Stepwise design of a minibinder against a cyclophilin-like fold protein

The target was a cyclophilin-like fold protein from Staphylococcaceae.

Target sequence: MSKVTFTIDSITFSANIFDNVTSQYLLEKLPLSITMHDLNNNEKYHDFNDAFPTNMQEIKHIHKGDIMLYQDSYLVIFYKSFTTTFSYTPVGTITHPDSLDVLNSISDVDITIKSLS

Starting binder sequence: MTREEREEEFREMKKQFRRMASSLSDEKRKEAEELLYELRIALMNGSSDEEIEEIISKLEKVMA

Predicted starting complex, target first:
Amino acid sequence: MSKVTFTIDSITFSANIFDNVTSQYLLEKLPLSITMHDLNNNEKYHDFNDAFPTNMQEIKHIHKGDIMLYQDSYLVIFYKSFTTTFSYTPVGTITHPDSLDVLNSISDVDITIKSLS
Amino acid sequence: MTREEREEEFREMKKQFRRMASSLSDEKRKEAEELLYELRIALMNGSSDEEIEEIISKLEKVMA
């Protein structure tokens, strides 16, 4: 697994990124500064406008801290746990997911993503 | 239509948008982006076929 950081304002979240082709495509784009939007009060997402390689899977159970790709261009960070019927490509997980509670009740966030080598 | 069929339809609309984005005016590109956002929301929230088809119709018109 590769390690990255997500920084929102002065708060940094560490993540482990899986070893798959989808995740490697993301890592090749780092460092990034992006705006993420809220959907359904359980995810922050960014639409990259270009297609990633995908391996969509039925996840069923989303866990707080999961990082997924929805379809081929939506990077998603889930900050709540819930069940879903939608398919995603797994990308990684936030190491300490309880720290994500700060994302509740926030709409748009600016996030900087950097590799930890 | 099933949820899976709607997800594939959304994926195809997104692919079409990517192919056409550079040929759209700035105004039409922004309008298409807003409609794609609305389409994702409608899909995730289980909106009716009629609501989804209305968004798709508007999107097709913008990209025509």

All structures and outcomes here were computed, and none was checked by experiment.

The first step put isoleucine in place of the binder's Glu7 and tryptophan in place of its Leu43. Glu7, on helix 1, lay against target Phe86 and hydrogen-bonded through its backbone to Gln71, while Leu43, on helix 2, grazed target Tyr70 and Phe86. Predicted binding was reduced, so the starting design remained the baseline. The variant could not be placed reliably on the target, and either mutation could have been responsible.

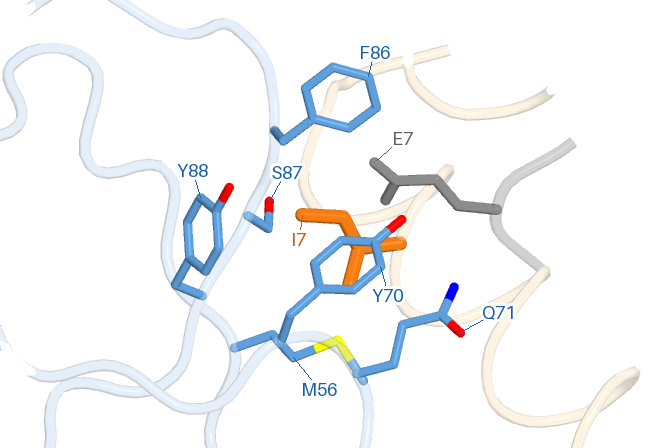
Isoleucine (orange) in place of Glu7 (gray), overlaid on the earlier pose, with target residues including Tyr70, Gln71 and Phe86 in blue. Throughout, dashed lines are the polar contacts of just the one model drawn; the text follows the consensus of the predictions, so the two can differ.

Next came histidine in place of Arg40 and alanine in place of Ser57. Arg40, on helix 2, formed a salt bridge with target Glu43 and rested on Tyr70 and Tyr74; Ser57, on helix 3, had no lasting target contact. The pair was predicted to be tolerated but was not kept. His40 lay against target Tyr45, Tyr70 and Tyr74, suggesting that ring packing could make up for the lost salt bridge. Ala57 stayed out of the interface.

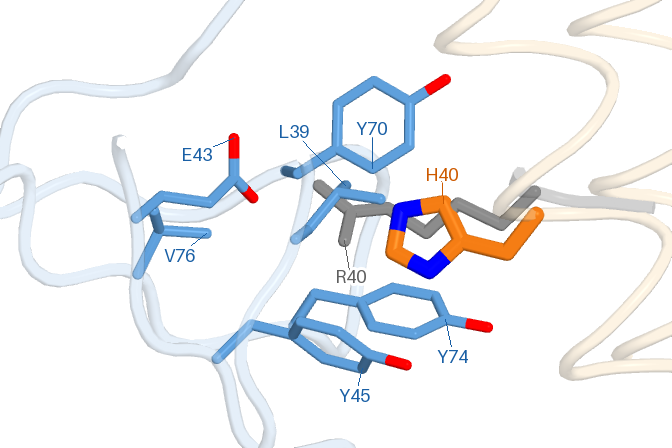
Histidine in place of Arg40, with target Glu43, Tyr45, Tyr70 and Tyr74.

The third step placed asparagine at both Glu4 and Arg18 of helix 1. Glu4 had no consistent contact, whereas Arg18 lay along the target's Asn49, Asp50 and Ala51 loop and paired with Asp72. Predicted binding was unchanged, and the baseline stood. Asn18 hydrogen-bonded to the backbone of target Asn49, and binder Arg11 took up a salt bridge with Asp72, which may together have offset the loss.

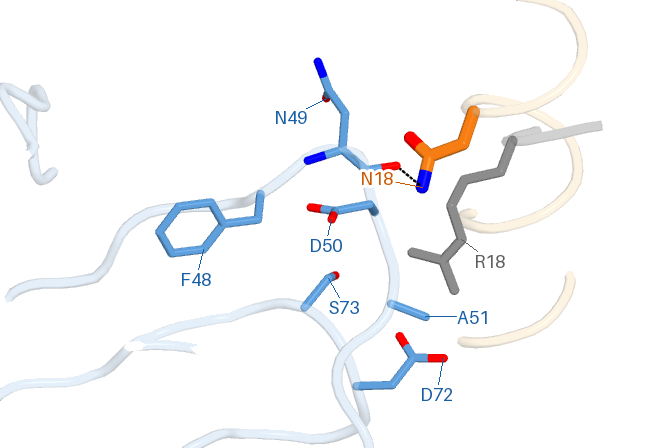
Asparagine in place of Arg18, with target Asn49, Asp50, Ala51 and Asp72.

Glutamate in place of Arg40 was then combined with valine in place of Ile41. These helix 2 neighbors had supplied the salt bridge to target Glu43, contacts with two tyrosines and, through Ile41, packing against target Leu39. The variant scored below the baseline, with no dependable bound structure. Repulsion between the new glutamate and target Glu43 was a plausible cause, although the shorter valine may have contributed.

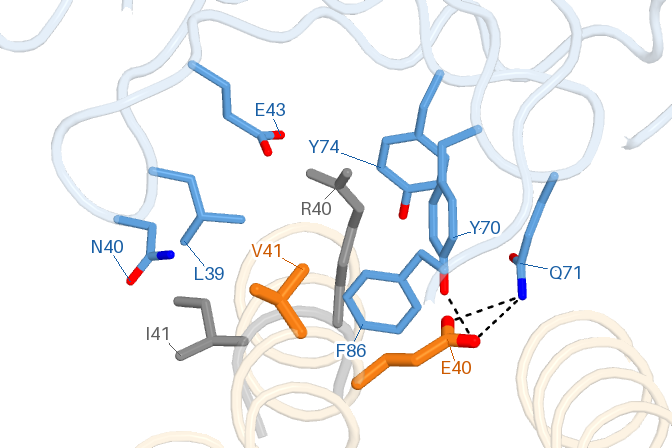
Glutamate in place of Arg40 and valine in place of Ile41, with target Leu39, Glu43, Tyr70 and Tyr74.

The fifth step introduced valine in place of Glu4, which lacked a regular partner, and proline in place of Arg18, the partner of target Asp72 and the Asn49 loop. This combination was predicted to be damaging, and its placement was uncertain. Proline cannot donate a backbone hydrogen bond and tends to bend a helix, making it the likelier culprit, though it was not tested alone.

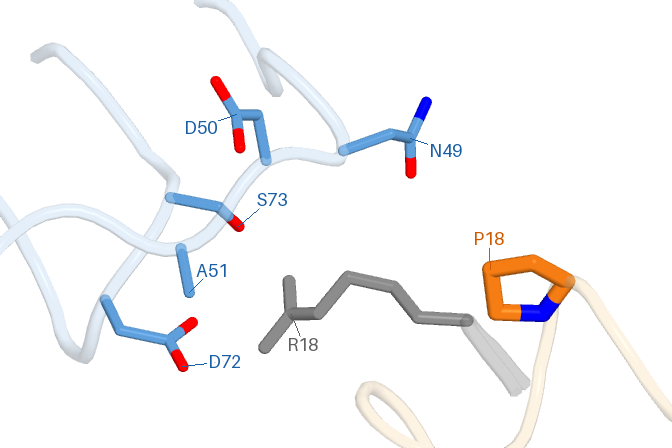
Proline in place of Arg18, with target Asn49, Asp50, Ala51 and Asp72.

A single mutation followed, tryptophan in place of Phe10, a helix 1 residue that sat against target Gln71 and Tyr74. Predicted binding fell, and no trustworthy pose emerged. The site may have had too little room for the larger ring system.

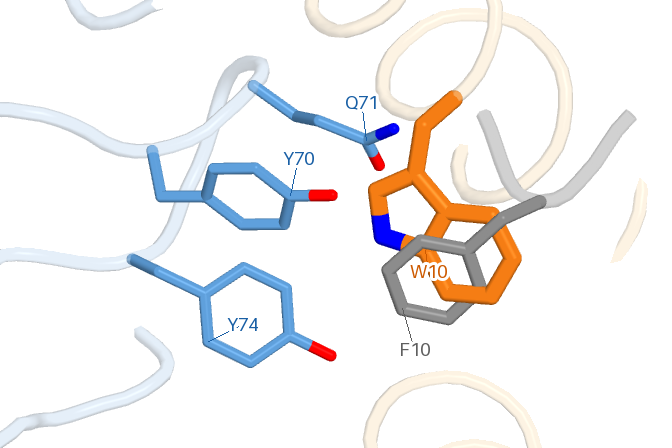
Tryptophan in place of Phe10, overlaid on the earlier pose, with target Tyr70, Gln71 and Tyr74.

The seventh step put leucine in place of Arg11, which had reached from helix 1 to target Met56. The mutation was predicted to be strongly advantageous, and this design became the baseline. Leu11 settled against target Gln71, and binder Lys14 gained packing with Tyr74. A compact hydrophobic side chain probably covered the Gln71 surface better than a long, flexible, charged one.

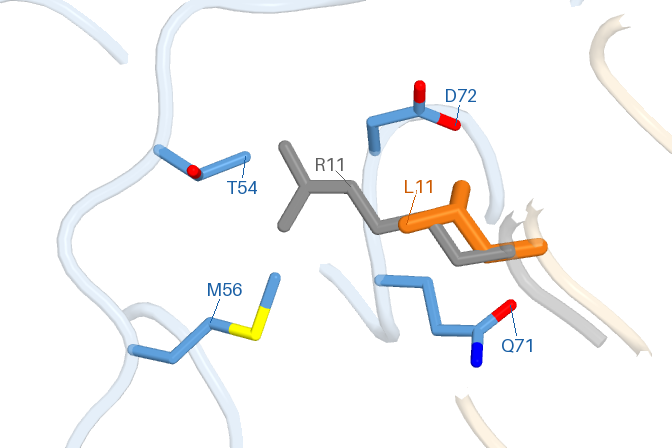
Leucine in place of Arg11, with target Met56, Gln71 and Asp72.

Alanine in place of Leu11 then shortened the side chain resting on target Gln71. It scored below the baseline, so leucine stayed. Ala11 only brushed Gln71, and binder Lys14 lost its packing on Tyr74, although small contacts appeared elsewhere. Leucine's benefit therefore seemed to require its bulk as well as the removal of arginine.

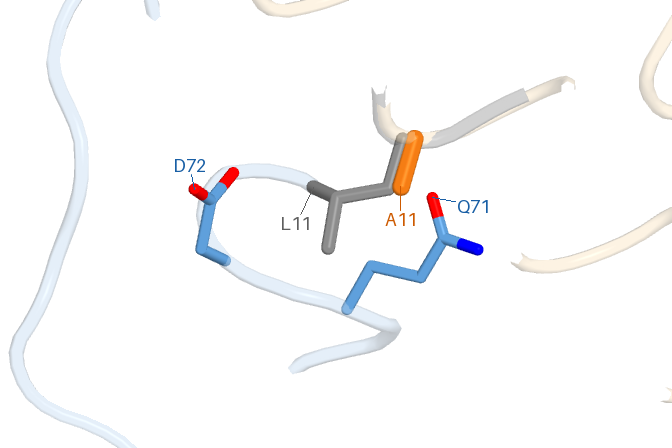
Alanine in place of Leu11, with target Gln71 and Asp72.

The ninth step put leucine in place of Arg18, which in this baseline touched the target's Asn49 loop, paired with Asp72 and hydrogen-bonded to Ser73. Predicted binding was sharply reduced, and the model gave no reliable complex. Leucine offers neither charge nor side-chain hydrogen bonds, and presumably suited this polar patch poorly.

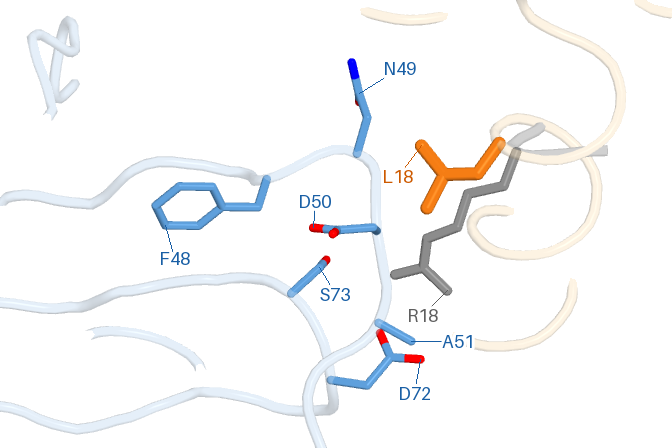
Leucine in place of Arg18, overlaid on the earlier pose, with target Asn49, Asp50, Asp72 and Ser73.

Serine in place of Glu7 came next, with phenylalanine in place of Leu43. Glu7 now hydrogen-bonded to target Tyr70 in addition to its Gln71 and Phe86 contacts, and Leu43 still only skimmed Tyr70 and Phe86. The pair was predicted to be damaging. Ser7 added a hydrogen bond to Gln71 but reached neither aromatic residue. Phe43 did meet Phe86, yet binder Ile41 lost target Leu39 and Arg18 lost its packing on Asn49. The losses apparently outweighed the gains, though neither mutation could be singled out.

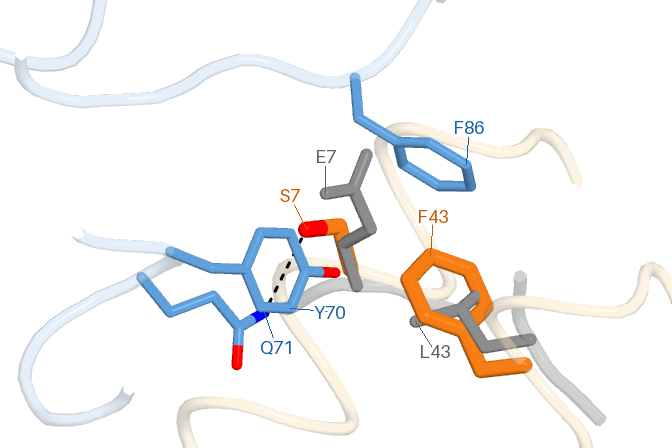
Serine in place of Glu7 and phenylalanine in place of Leu43, with target Tyr70, Gln71 and Phe86.

The eleventh step put valine in place of Glu7 and threonine in place of Phe10. Both original residues contacted target Tyr70 and Gln71, with Glu7 also reaching Phe86 and Phe10 reaching Tyr74. The variant scored far below the baseline. Val7 retained the Phe86 packing and the backbone bond to Gln71 but lost the bond to Tyr70, while Thr10 made only a hydrogen bond to Gln71. Reduced contact with the tyrosines was a likely cost of the pair.

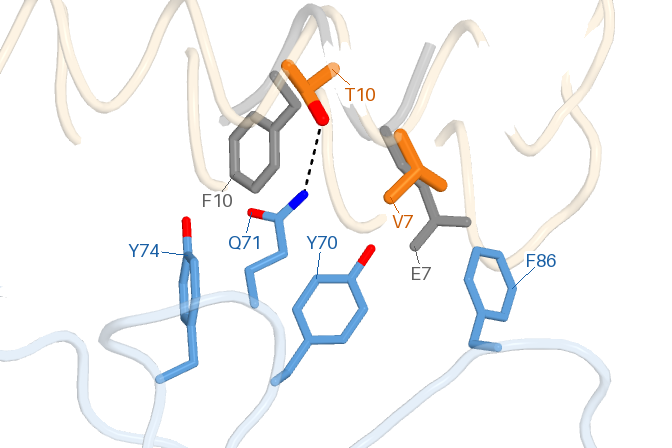
Valine in place of Glu7 and threonine in place of Phe10, with target Tyr70, Gln71, Tyr74 and Phe86.

Isoleucine in place of Arg18 again altered the residue that engaged target Asp72, Ser73 and the Asn49 loop. Predicted binding dropped steeply. Ile18 touched only Asn49, and a new salt bridge from binder Lys15 to Asp72 did not rescue it. Since asparagine had been tolerated, albeit in an earlier baseline and with a second mutation, this position appeared to need hydrogen bonding more than positive charge itself.

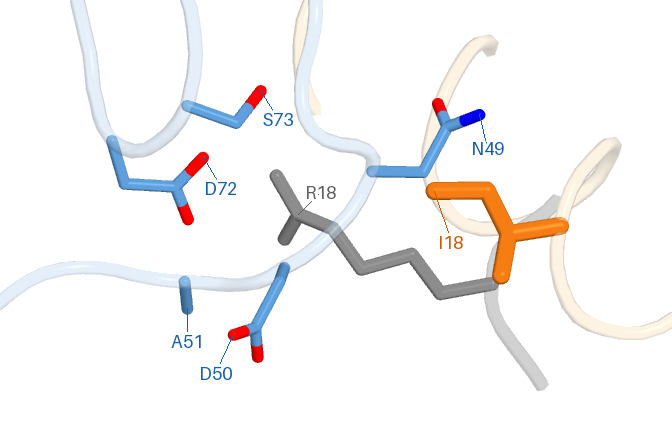
Isoleucine in place of Arg18, with target Asn49, Asp50, Asp72 and Ser73.

The thirteenth step put alanine in place of Met44, which extended from helix 2 to target Leu39, Tyr70 and Phe86. This was predicted to be severely damaging. Ala44 made only glancing contacts, and two hydrogen bonds vanished, from binder Glu7 to target Tyr70 and from binder Asn45 to target Asn40. Removing the long side chain probably left a hollow and loosened its surroundings.

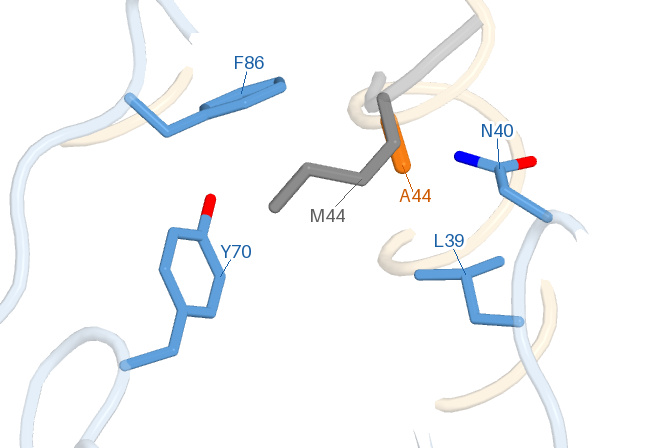
Alanine in place of Met44, with target Leu39, Asn40, Tyr70 and Phe86.

Phenylalanine in place of Arg40 was then paired with arginine in place of Met44. In the baseline, Arg40 bridged to target Glu43 and leaned on Tyr74, while Met44 filled the space among Leu39, Tyr70 and Phe86. Predicted binding was greatly improved, and both mutations entered the baseline. Phe40 nestled against target Tyr45, Tyr70 and Tyr74. Arg44 preserved methionine's packing, took over the Glu43 salt bridge and hydrogen-bonded to Tyr88. Arginine's stem can cover hydrophobic surface while its tip reaches polar partners, so the pair seemed to add aromatic packing without sacrificing the charge interaction. Their separate contributions were unknown.

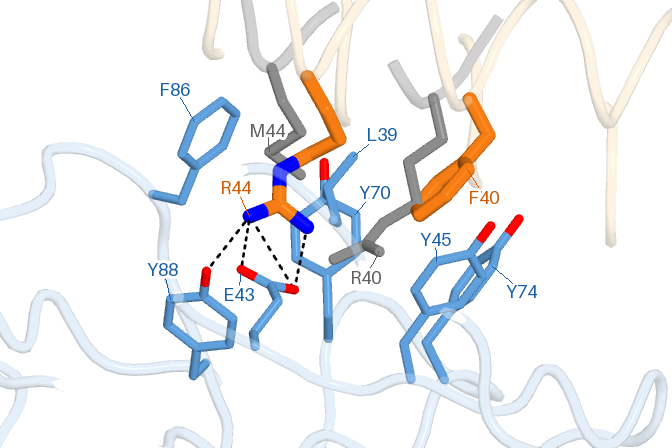
Arginine in place of Met44 and phenylalanine in place of Arg40, with target Leu39, Glu43, Tyr45, Tyr70, Tyr74, Phe86 and Tyr88.

The fifteenth step introduced isoleucine in place of Arg3 and threonine in place of Asn45. Arg3, at the start of helix 1, hydrogen-bonded to target Thr85 and lay against it and Phe86; Asn45, on helix 2, now just grazed target Asn40. The variant scored above the baseline and replaced it. Ile3 kept only the Phe86 contact, and Thr45 lightly touched target Leu39 and Asn40. Binder Glu7, Leu11 and Arg44 gained backbone-mediated hydrogen bonds with target Ser87, Gln71 and Asn40, respectively. The mutated residues' own contacts did not explain the gain, which may have reflected better overall seating.

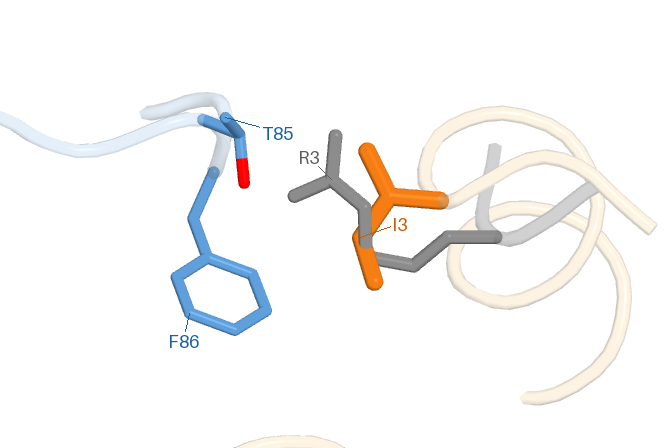
Isoleucine in place of Arg3, with target Thr85 and Phe86.

Lysine in place of Ala21 changed a helix 1 position with no persistent target contact. It was predicted to be neutral and was not retained. Lys21 likewise found no partner, which probably explained the lack of effect.

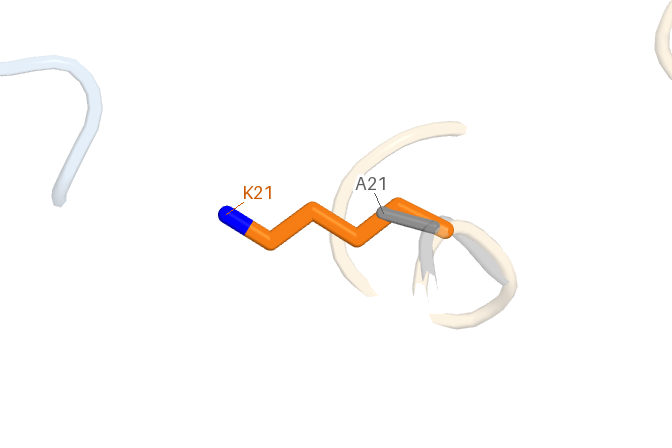
Lysine in place of Ala21, with no target residue near enough to be drawn.

The best design was thus the one from the fifteenth step, carrying Ile3, Leu11, Phe40, Arg44 and Thr45. It had a confidently modelled interface and scored far above the starting design.

Final binder sequence: MTIEEREEEFLEMKKQFRRMASSLSDEKRKEAEELLYELFIALRTGSSDEEIEEIISKLEKVMA

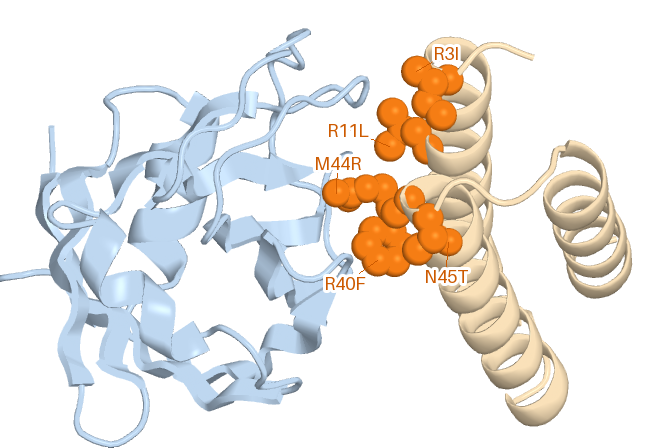
The final complex, with the target in pale blue, the binder in pale orange and the side chains that differ from the start as orange spheres.

On helix 2, the predictions favored an aromatic ring at binder position 40 against target Tyr45, Tyr70 and Tyr74, together with a long side chain at 44 to cover Leu39, Tyr70 and Phe86. Arginine at 44 also satisfied target Glu43 and Tyr88. On helix 1, they favored phenylalanine at 10 and leucine at 11 around target Gln71, and a hydrogen-bonding residue at 18, such as arginine, for the Asn49 loop and Asp72. The best design also kept Glu7 against target Tyr70 and Phe86, and Lys14 paired with Asp47, though neither was mutated alone. Its Ile3 managed without the hydrogen bonds to target Thr85.

The predictions disfavored alanine at binder positions 11 and 44, tryptophan at 10, and leucine or isoleucine at 18. With less certainty, because the mutations came in pairs, they also argued against proline at 18, glutamate at 40, threonine at 10, and replacing Glu7 while enlarging Leu43.